Editing a minibinder against a GyrI-like domain-containing protein

The target is a GyrI-like domain-containing protein from Proteiniclasticum.

Target sequence: MIPEIALKQQGYQPIMSIRTVTRMEDLPKLIGEKFMRIDRYLKDLGVENSGAPFVAYYNLDMAKLDVEIGFPVEDILPGEGEMCPGELPEGPWVTTLYEGPYEGMKVAYEAMMAWMAVNGWEVAGPYYEMYLNSPDEVKPEKLMTRIEVVVKKAEEESHGMFRND

Starting binder: RRRRREELERQMRRKLDEWKRNLEDFEEEFEEELEEVDDEEERRRLRRYARIGVAAYNFLMVAFMLGMARLLERQ

Folding the sequences together gives this model.
Amino acid sequence: MIPEIALKQQGYQPIMSIRTVTRMEDLPKLIGEKFMRIDRYLKDLGVENSGAPFVAYYNLDMAKLDVEIGFPVEDILPGEGEMCPGELPEGPWVTTLYEGPYEGMKVAYEAMMAWMAVNGWEVAGPYYEMYLNSPDEVKPEKLMTRIEVVVKKAEEESHGMFRND
Amino acid sequence: RRRRREELERQMRRKLDEWKRNLEDFEEEFEEELEEVDDEEERRRLRRYARIGVAAYNFLMVAFMLGMARLLERQ
């Protein structure tokens, strides 16, 4: 079941993350390894993440995926190796909350894209998936994934053509 | 032109099938590796993050099916 699709203004949000390029075939193993590395680093620093783990997609080239794997944190932290402090992009985002098994997310992405087209928004940055609860805590139909995309107002270039108005 | 579209669809379906098999192989290998981890808390964290990897993989298969990459590439 998909709740409402909304526009939000993303404010200041520090993160700790690893950004890397990978093939799609290697992605599940790579994601698990990078999350564990960051998790251990945050524990060594004695801090807790301030929100859900996330994956960001900067492109959709399956042979050279540019992805970012990370956690939100309360304050900027020092980096180490491939683990870098950073911030989420500020500005307008389109967001929706998907509840259900991961295999069913197609409906959420379709609704979000249709909503953006109707409301005059276009993709202007990465897609984010925020994993709000754990499969160890809930059944697949109760999994909660926040799906978001950085947006900008669509340009109205086709305007100048003659119309029956 | 119609024939080219039908061939593209067959190629896309074959790629999706290949990716599904790859994901199944990953899940089998991961469960075998997880059995070698003694610490219960570490096993839980490893499993959670592996499942996020599966979620990411499923997202990309959905993106491929919806043709988002194709729509961004002018053919």

All structures and binding effects here are computed predictions, not measurements.

1. Glu42Arg + Leu46His + Tyr49Leu is predicted to weaken binding sharply, so the starting design remains the parent sequence. The variant has no reliable pose to inspect. In the parent, Glu42 pairs with target Arg40, Leu46 touches target Met36, and Tyr49 lies against target Gly32, Phe35, Met36, Asp39 and Phe71. Reversing the charge and disturbing this largely hydrophobic patch could both contribute.

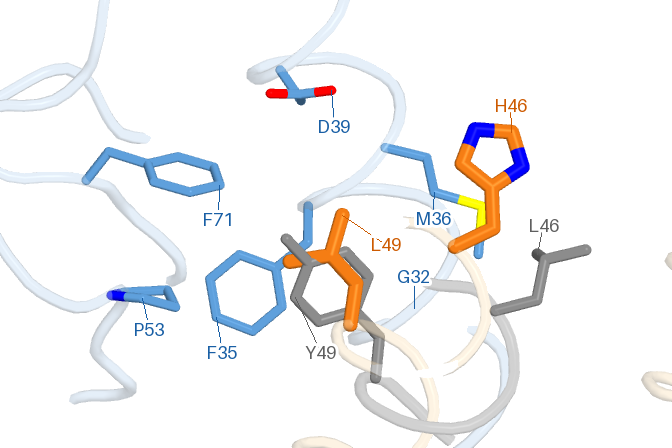
Tyr49Leu and Leu46His near target Phe35, Met36 and Asp39, with old side chains gray, new ones orange and target residues blue. In every panel, a dashed line is a polar contact in that particular model; the text goes by what most predictions agree on, which may be fewer bonds.

2. With Asn58His + Phe64Tyr + Leu66Glu, the modelled interaction gets stronger, and this becomes the parent sequence. His58 rests on target Tyr102 and Glu103, and Tyr64 on target Met62, where their predecessors made only glancing contact. Glu66 trades target Lys106 for Tyr109, though it sits near the like charge of Glu110. Fuller packing may explain the gain, but no edit is isolated.

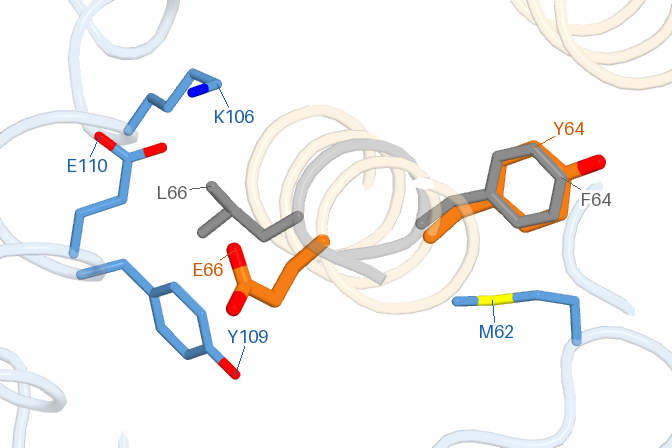
Leu66Glu and Phe64Tyr with target Met62, Lys106, Tyr109 and Glu110.

3. Phe26Leu + Tyr49His + Leu60Phe + Arg70Lys gives a large predicted loss and is dropped. His49 still hydrogen-bonds to target Asp39, but offers a smaller, more polar ring to a greasy surface. Phe60 adds bulk among target Met24, Tyr57 and Met62, while binder Trp19 loses target Glu25 and Met62, which may reflect crowding. Leu26 keeps the old contacts, and position 70 stays off the target.

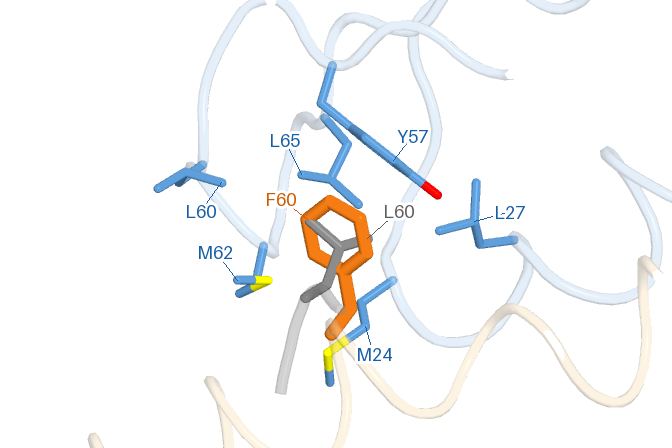
Leu60Phe among target Met24, Leu27, Tyr57, Leu60, Met62 and Leu65.

4. Asn22Val + Arg51Ala + Met61Phe + Gln75Ala leaves predicted binding about the same, and the parent stays. Val22 cannot make the asparagine's hydrogen bond to the backbone of target Glu25, while Phe61 settles onto target Met24, so small effects may cancel. Ala51 still touches target Pro135, and position 75 has no lasting contact.

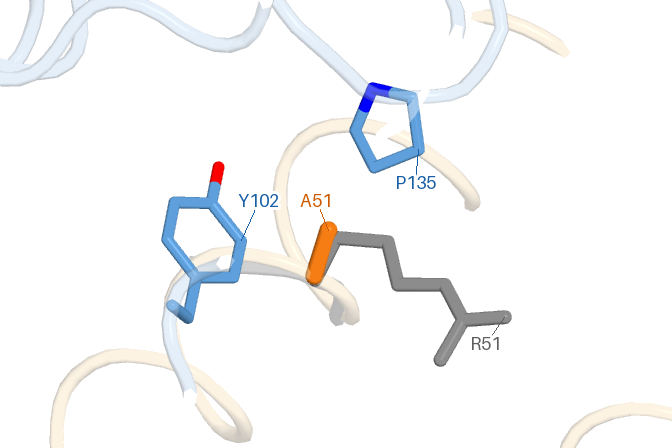
Arg51Ala beside target Tyr102 and Pro135.

5. Asn22His + Glu42Asp + Ile52Leu + Arg70Gln makes no clear difference to the modelled interaction and is not kept. Asp42 preserves the salt bridge to target Arg40. Leu52 loses target Ile31 but retains Phe35, Pro53 and Tyr131, so these conservative swaps seem tolerated. His22 gives up the backbone hydrogen bond to target Glu25, again at no evident net cost.

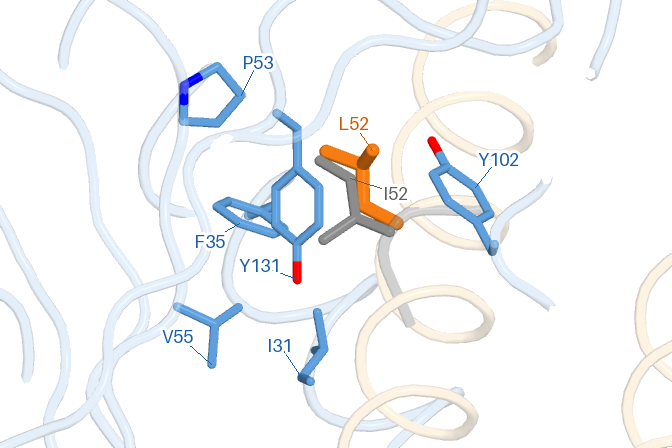
Ile52Leu with target Ile31, Phe35, Pro53 and Tyr131.

6. After Arg45Val + Ala56Leu + Tyr64Phe + Arg74Phe, predicted binding is essentially unchanged, as is the parent sequence. Leu56 fills space against target Leu27, Ile31, Val55 and Tyr57, Phe74 reaches target Leu60 and Tyr127, and Phe64 stays on target Met62. Val45 loses the salt bridge to target Asp39, but also removes a positive charge near Arg40 and Lys43. The extra hydrophobic contact brings no net benefit.

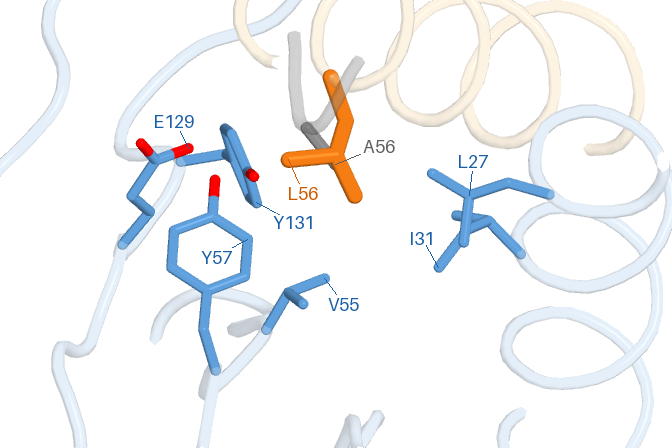
Ala56Leu among target Leu27, Ile31, Val55 and Tyr57.

7. Arg51Glu + Phe59Tyr + Leu60Ile + Met65Trp is less likely to bind, by the model, and is discarded. Ile60 loses target Leu27, Tyr59 loses target Tyr127, and Trp65 only grazes target Lys106, where methionine packed. Glu51 keeps target Pro135 but puts an acid near Asp136. Binder Lys15 and Trp19 also release target Glu25, so the cost may be spread over several sites.

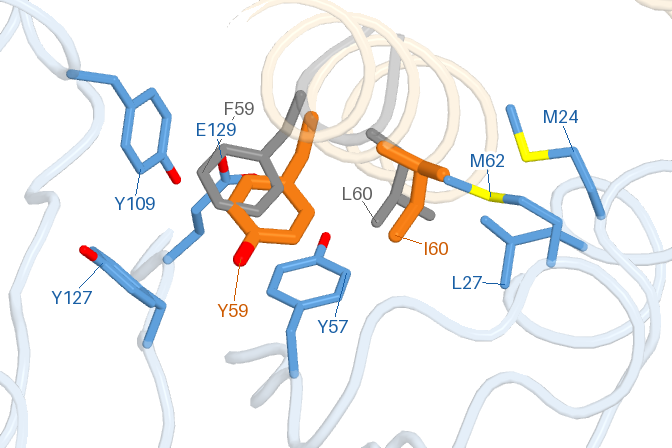
Leu60Ile and Phe59Tyr with target Met24, Leu27, Tyr57, Tyr109 and Tyr127.

8. Arg44Trp + Arg48Ala + Arg70Gln brings a predicted loss, so the parent stands. Ala48 is too short to pack on target Ser134 as arginine did, and Trp44 merely brushes target Asp136 and Glu137. Removing two positive charges beside this acidic loop is a plausible cause, since position 70 makes no stable contact.

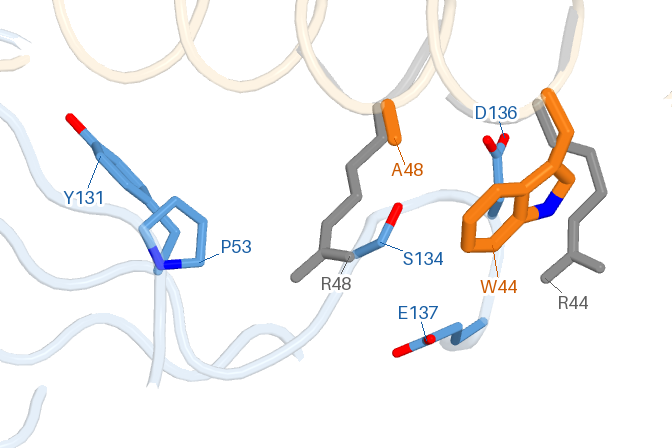
Arg48Ala and Arg44Trp by target Ser134, Asp136 and Glu137.

9. The modelled interaction gets weaker with Trp19Tyr + Asn22Val + Glu33Ala + Gly53Ala, which is set aside. Trp19 covered target Met24, Glu25 and Met62 and hydrogen-bonded to Glu25, whereas Tyr19 keeps only Met24. Ala53 adds a methyl against target Pro28 and Ile31, where room may be scarce. Val22 was tolerated in variant 4 and position 33 is off the interface, making positions 19 and 53 the likelier causes.

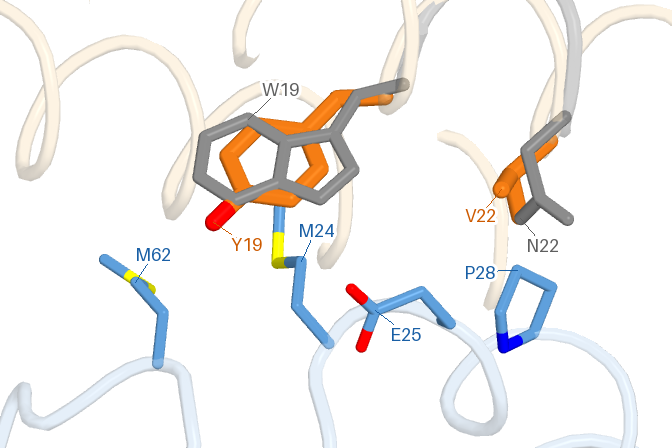
Trp19Tyr and Asn22Val with target Met24, Glu25, Pro28 and Met62.

10. Arg44Thr + Arg45Thr + Tyr49Glu is far less likely to bind, by the model, and is not carried forward. Glu49 keeps only target Phe35 and Met36, placing a negative charge in a hydrophobic patch beside Asp39. Thr45 loses its hold on the target, and Thr44 hardly reaches target Asp136. Because variant 6 tolerated losing Arg45, suspicion falls mainly on position 49.

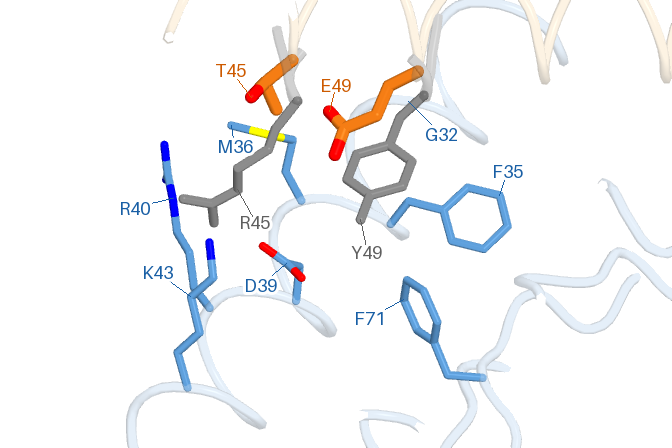
Tyr49Glu and Arg45Thr with target Phe35, Met36, Asp39 and Phe71.

11. Trp19Ala + Arg44Asn + Tyr57Val is predicted to weaken binding, and the parent is retained. Binder Trp19 and Tyr57 both leaned on target Met24, and neither small replacement reaches it. Asn44 has no steady contact. The binder shifts, bringing its Met12 and Lys15 onto target Met24, which suggests that the two rings help set its position.

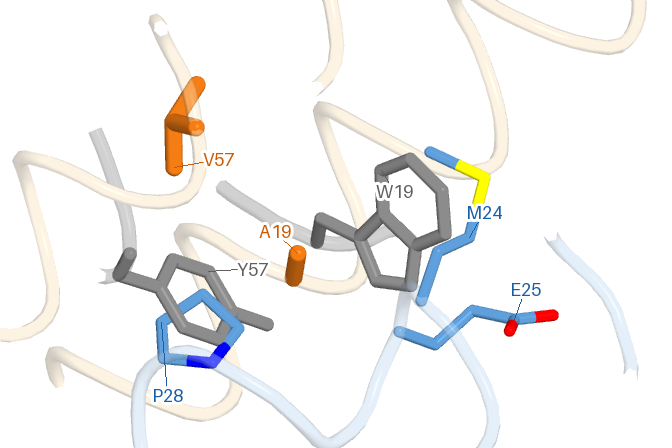
Trp19Ala and Tyr57Val near target Met24, Glu25 and Pro28, with the old binder overlaid on the new pose.

12. Tyr49Phe + Phe59Leu + Leu60Met + Ala63Ile yields a predicted gain and becomes the parent sequence. Phe49 keeps the tyrosine's packing without its hydrogen bond to target Asp39, suggesting that the ring matters more than the hydroxyl. Leu59 drops target Tyr57, Tyr109 and Tyr127, keeps Glu129 and gains Ile147, while Ile63 takes up target Tyr109. Flexible Met60 retains most of the leucine's contacts, and binder Arg51 gains a salt bridge to target Asp136. The credit cannot be divided among the edits.

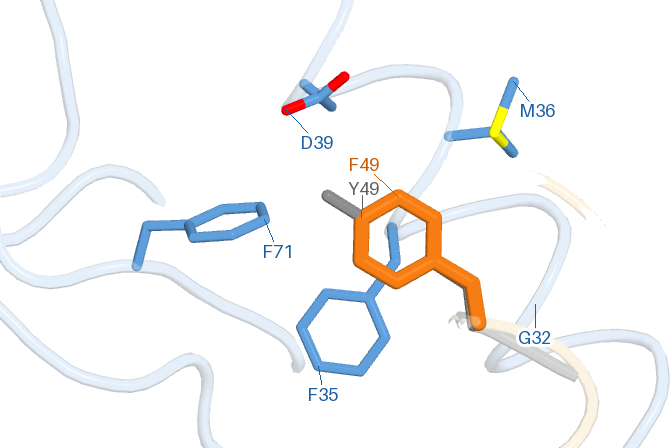
Tyr49Phe against target Gly32, Phe35, Met36, Asp39 and Phe71.

13. For Asn22Val + Leu46Ile + Arg48Trp, the modelled interaction gets weaker, and the parent stays. Trp48 spreads over target Pro53, Tyr131 and Asn133 to Pro135 and hydrogen-bonds to Tyr102, so contact area does not explain the result. It does give up Arg48's charge and backbone hydrogen bond with target Asp136, echoing variant 8. Ile46 keeps target Met36, and Val22 loses its hydrogen bond to target Glu25.

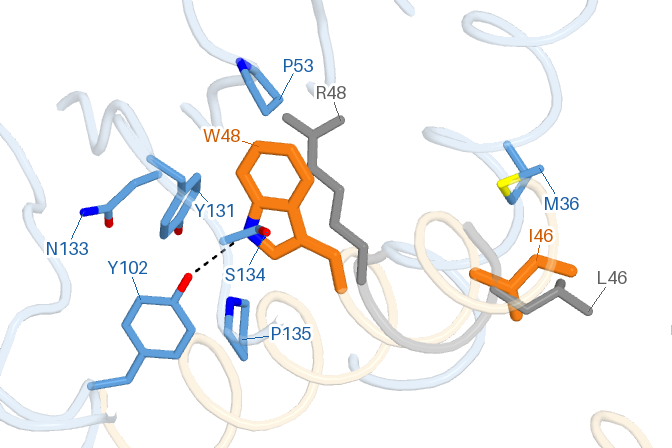
Arg48Trp and Leu46Ile with target Met36, Tyr102, Tyr131 and Ser134.

14. Arg45Asn + Gly53Trp + Tyr57Asn produces a large predicted loss and is dropped. No dependable pose emerges, so any explanation rests on the parent. There, Gly53 lies close to target Pro28 and Ile31, probably leaving no room for tryptophan. Asn57 removes a ring from target Met24 and Pro28, and Asn45 cannot form a salt bridge to target Asp39.

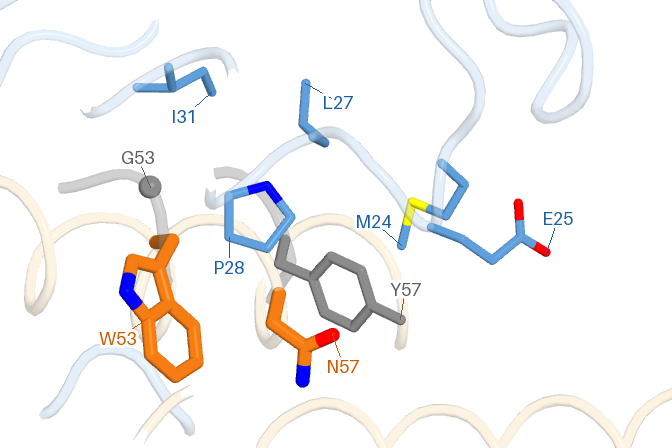
Tyr57Asn and Gly53Trp near target Met24, Pro28 and Ile31, with the variant overlaid on the earlier pose.

15. Lys15Gln + Leu23Gln + Ala55Glu + Val62Phe is predicted to weaken binding greatly and is not kept. Gln15 loses the salt bridge to target Glu25, Gln23 leaves target Pro28, and binder Trp19 and Asn22 lose their hydrogen bonds to Glu25. Glu55 brings charge against target Tyr102 and Pro135, while Phe62 swaps target Tyr109 for Glu110. Both binder helices appear disturbed.

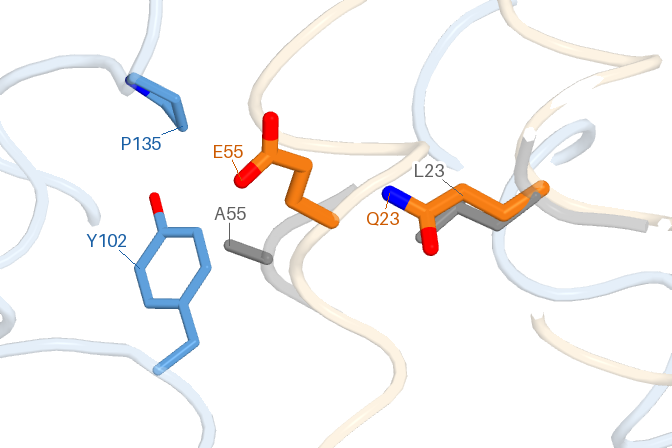
Ala55Glu and Leu23Gln, with target Tyr102 and Pro135 drawn and the old binder overlaid on the new pose.

16. Ala50Val + Ala55Leu + Tyr57Phe has no clear effect on predicted binding, so the parent stands. Phe57 keeps target Met24 and Pro28, suggesting that this hydroxyl is also dispensable. Leu55 exchanges target Tyr102 for Pro135 and Leu143 while keeping Tyr131, and Val50 only skims target Gly32. Lost hydrogen bonds to target Glu25 may offset the new packing.

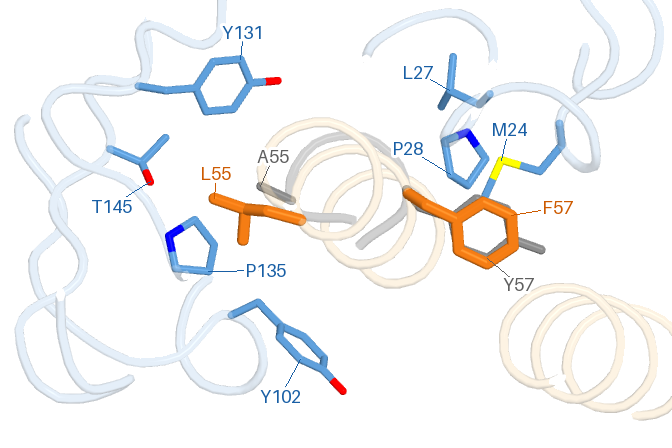
Ala55Leu and Tyr57Phe with target Met24, Pro28, Tyr131 and Pro135.

The best design by prediction is variant 12, which carries Tyr49Phe + Asn58His + Phe59Leu + Leu60Met + Ala63Ile + Phe64Tyr + Leu66Glu and has a confidently modelled interface.

Final binder: RRRRREELERQMRRKLDEWKRNLEDFEEEFEEELEEVDDEEERRRLRRFARIGVAAYHLMMVIYMEGMARLLERQ

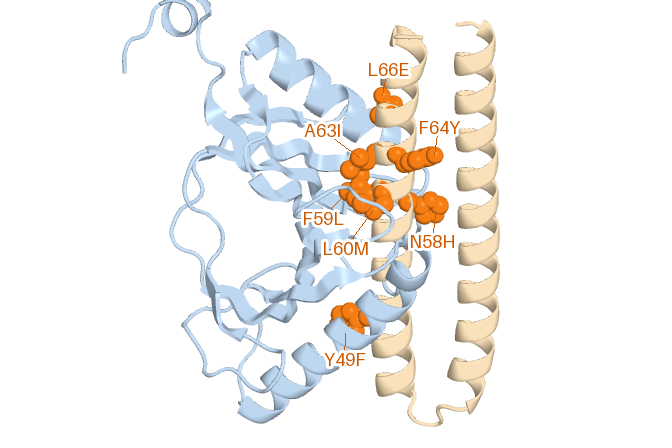
The final complex, with the target pale blue, the binder pale orange and changed side chains as orange spheres.

Edits always came in groups, so preferences at single positions are inferences. The predictions favor Phe or Tyr at binder position 49, against target Phe35, Met36 and Phe71, with Ile or Leu nearby at 52. Around target Met24, Pro28 and Met62, they favor Trp19, an aromatic ring at 57, and Met or Leu at 60. Further along the second helix, the favored set is His58 on target Tyr102, Leu59 on target Ile147, and Val62 and Ile63 on target Tyr109. At the edges, they favor an acid at 42 for target Arg40, arginines by the target's Asp136 loop, especially at 48, and Lys15 facing target Glu25.

The predictions argue against Leu, His or Glu at 49, smaller residues at 19, non-aromatic ones at 57, anything larger than glycine at 53, and an acid at 55. Added bulk alone brings no dependable predicted gain.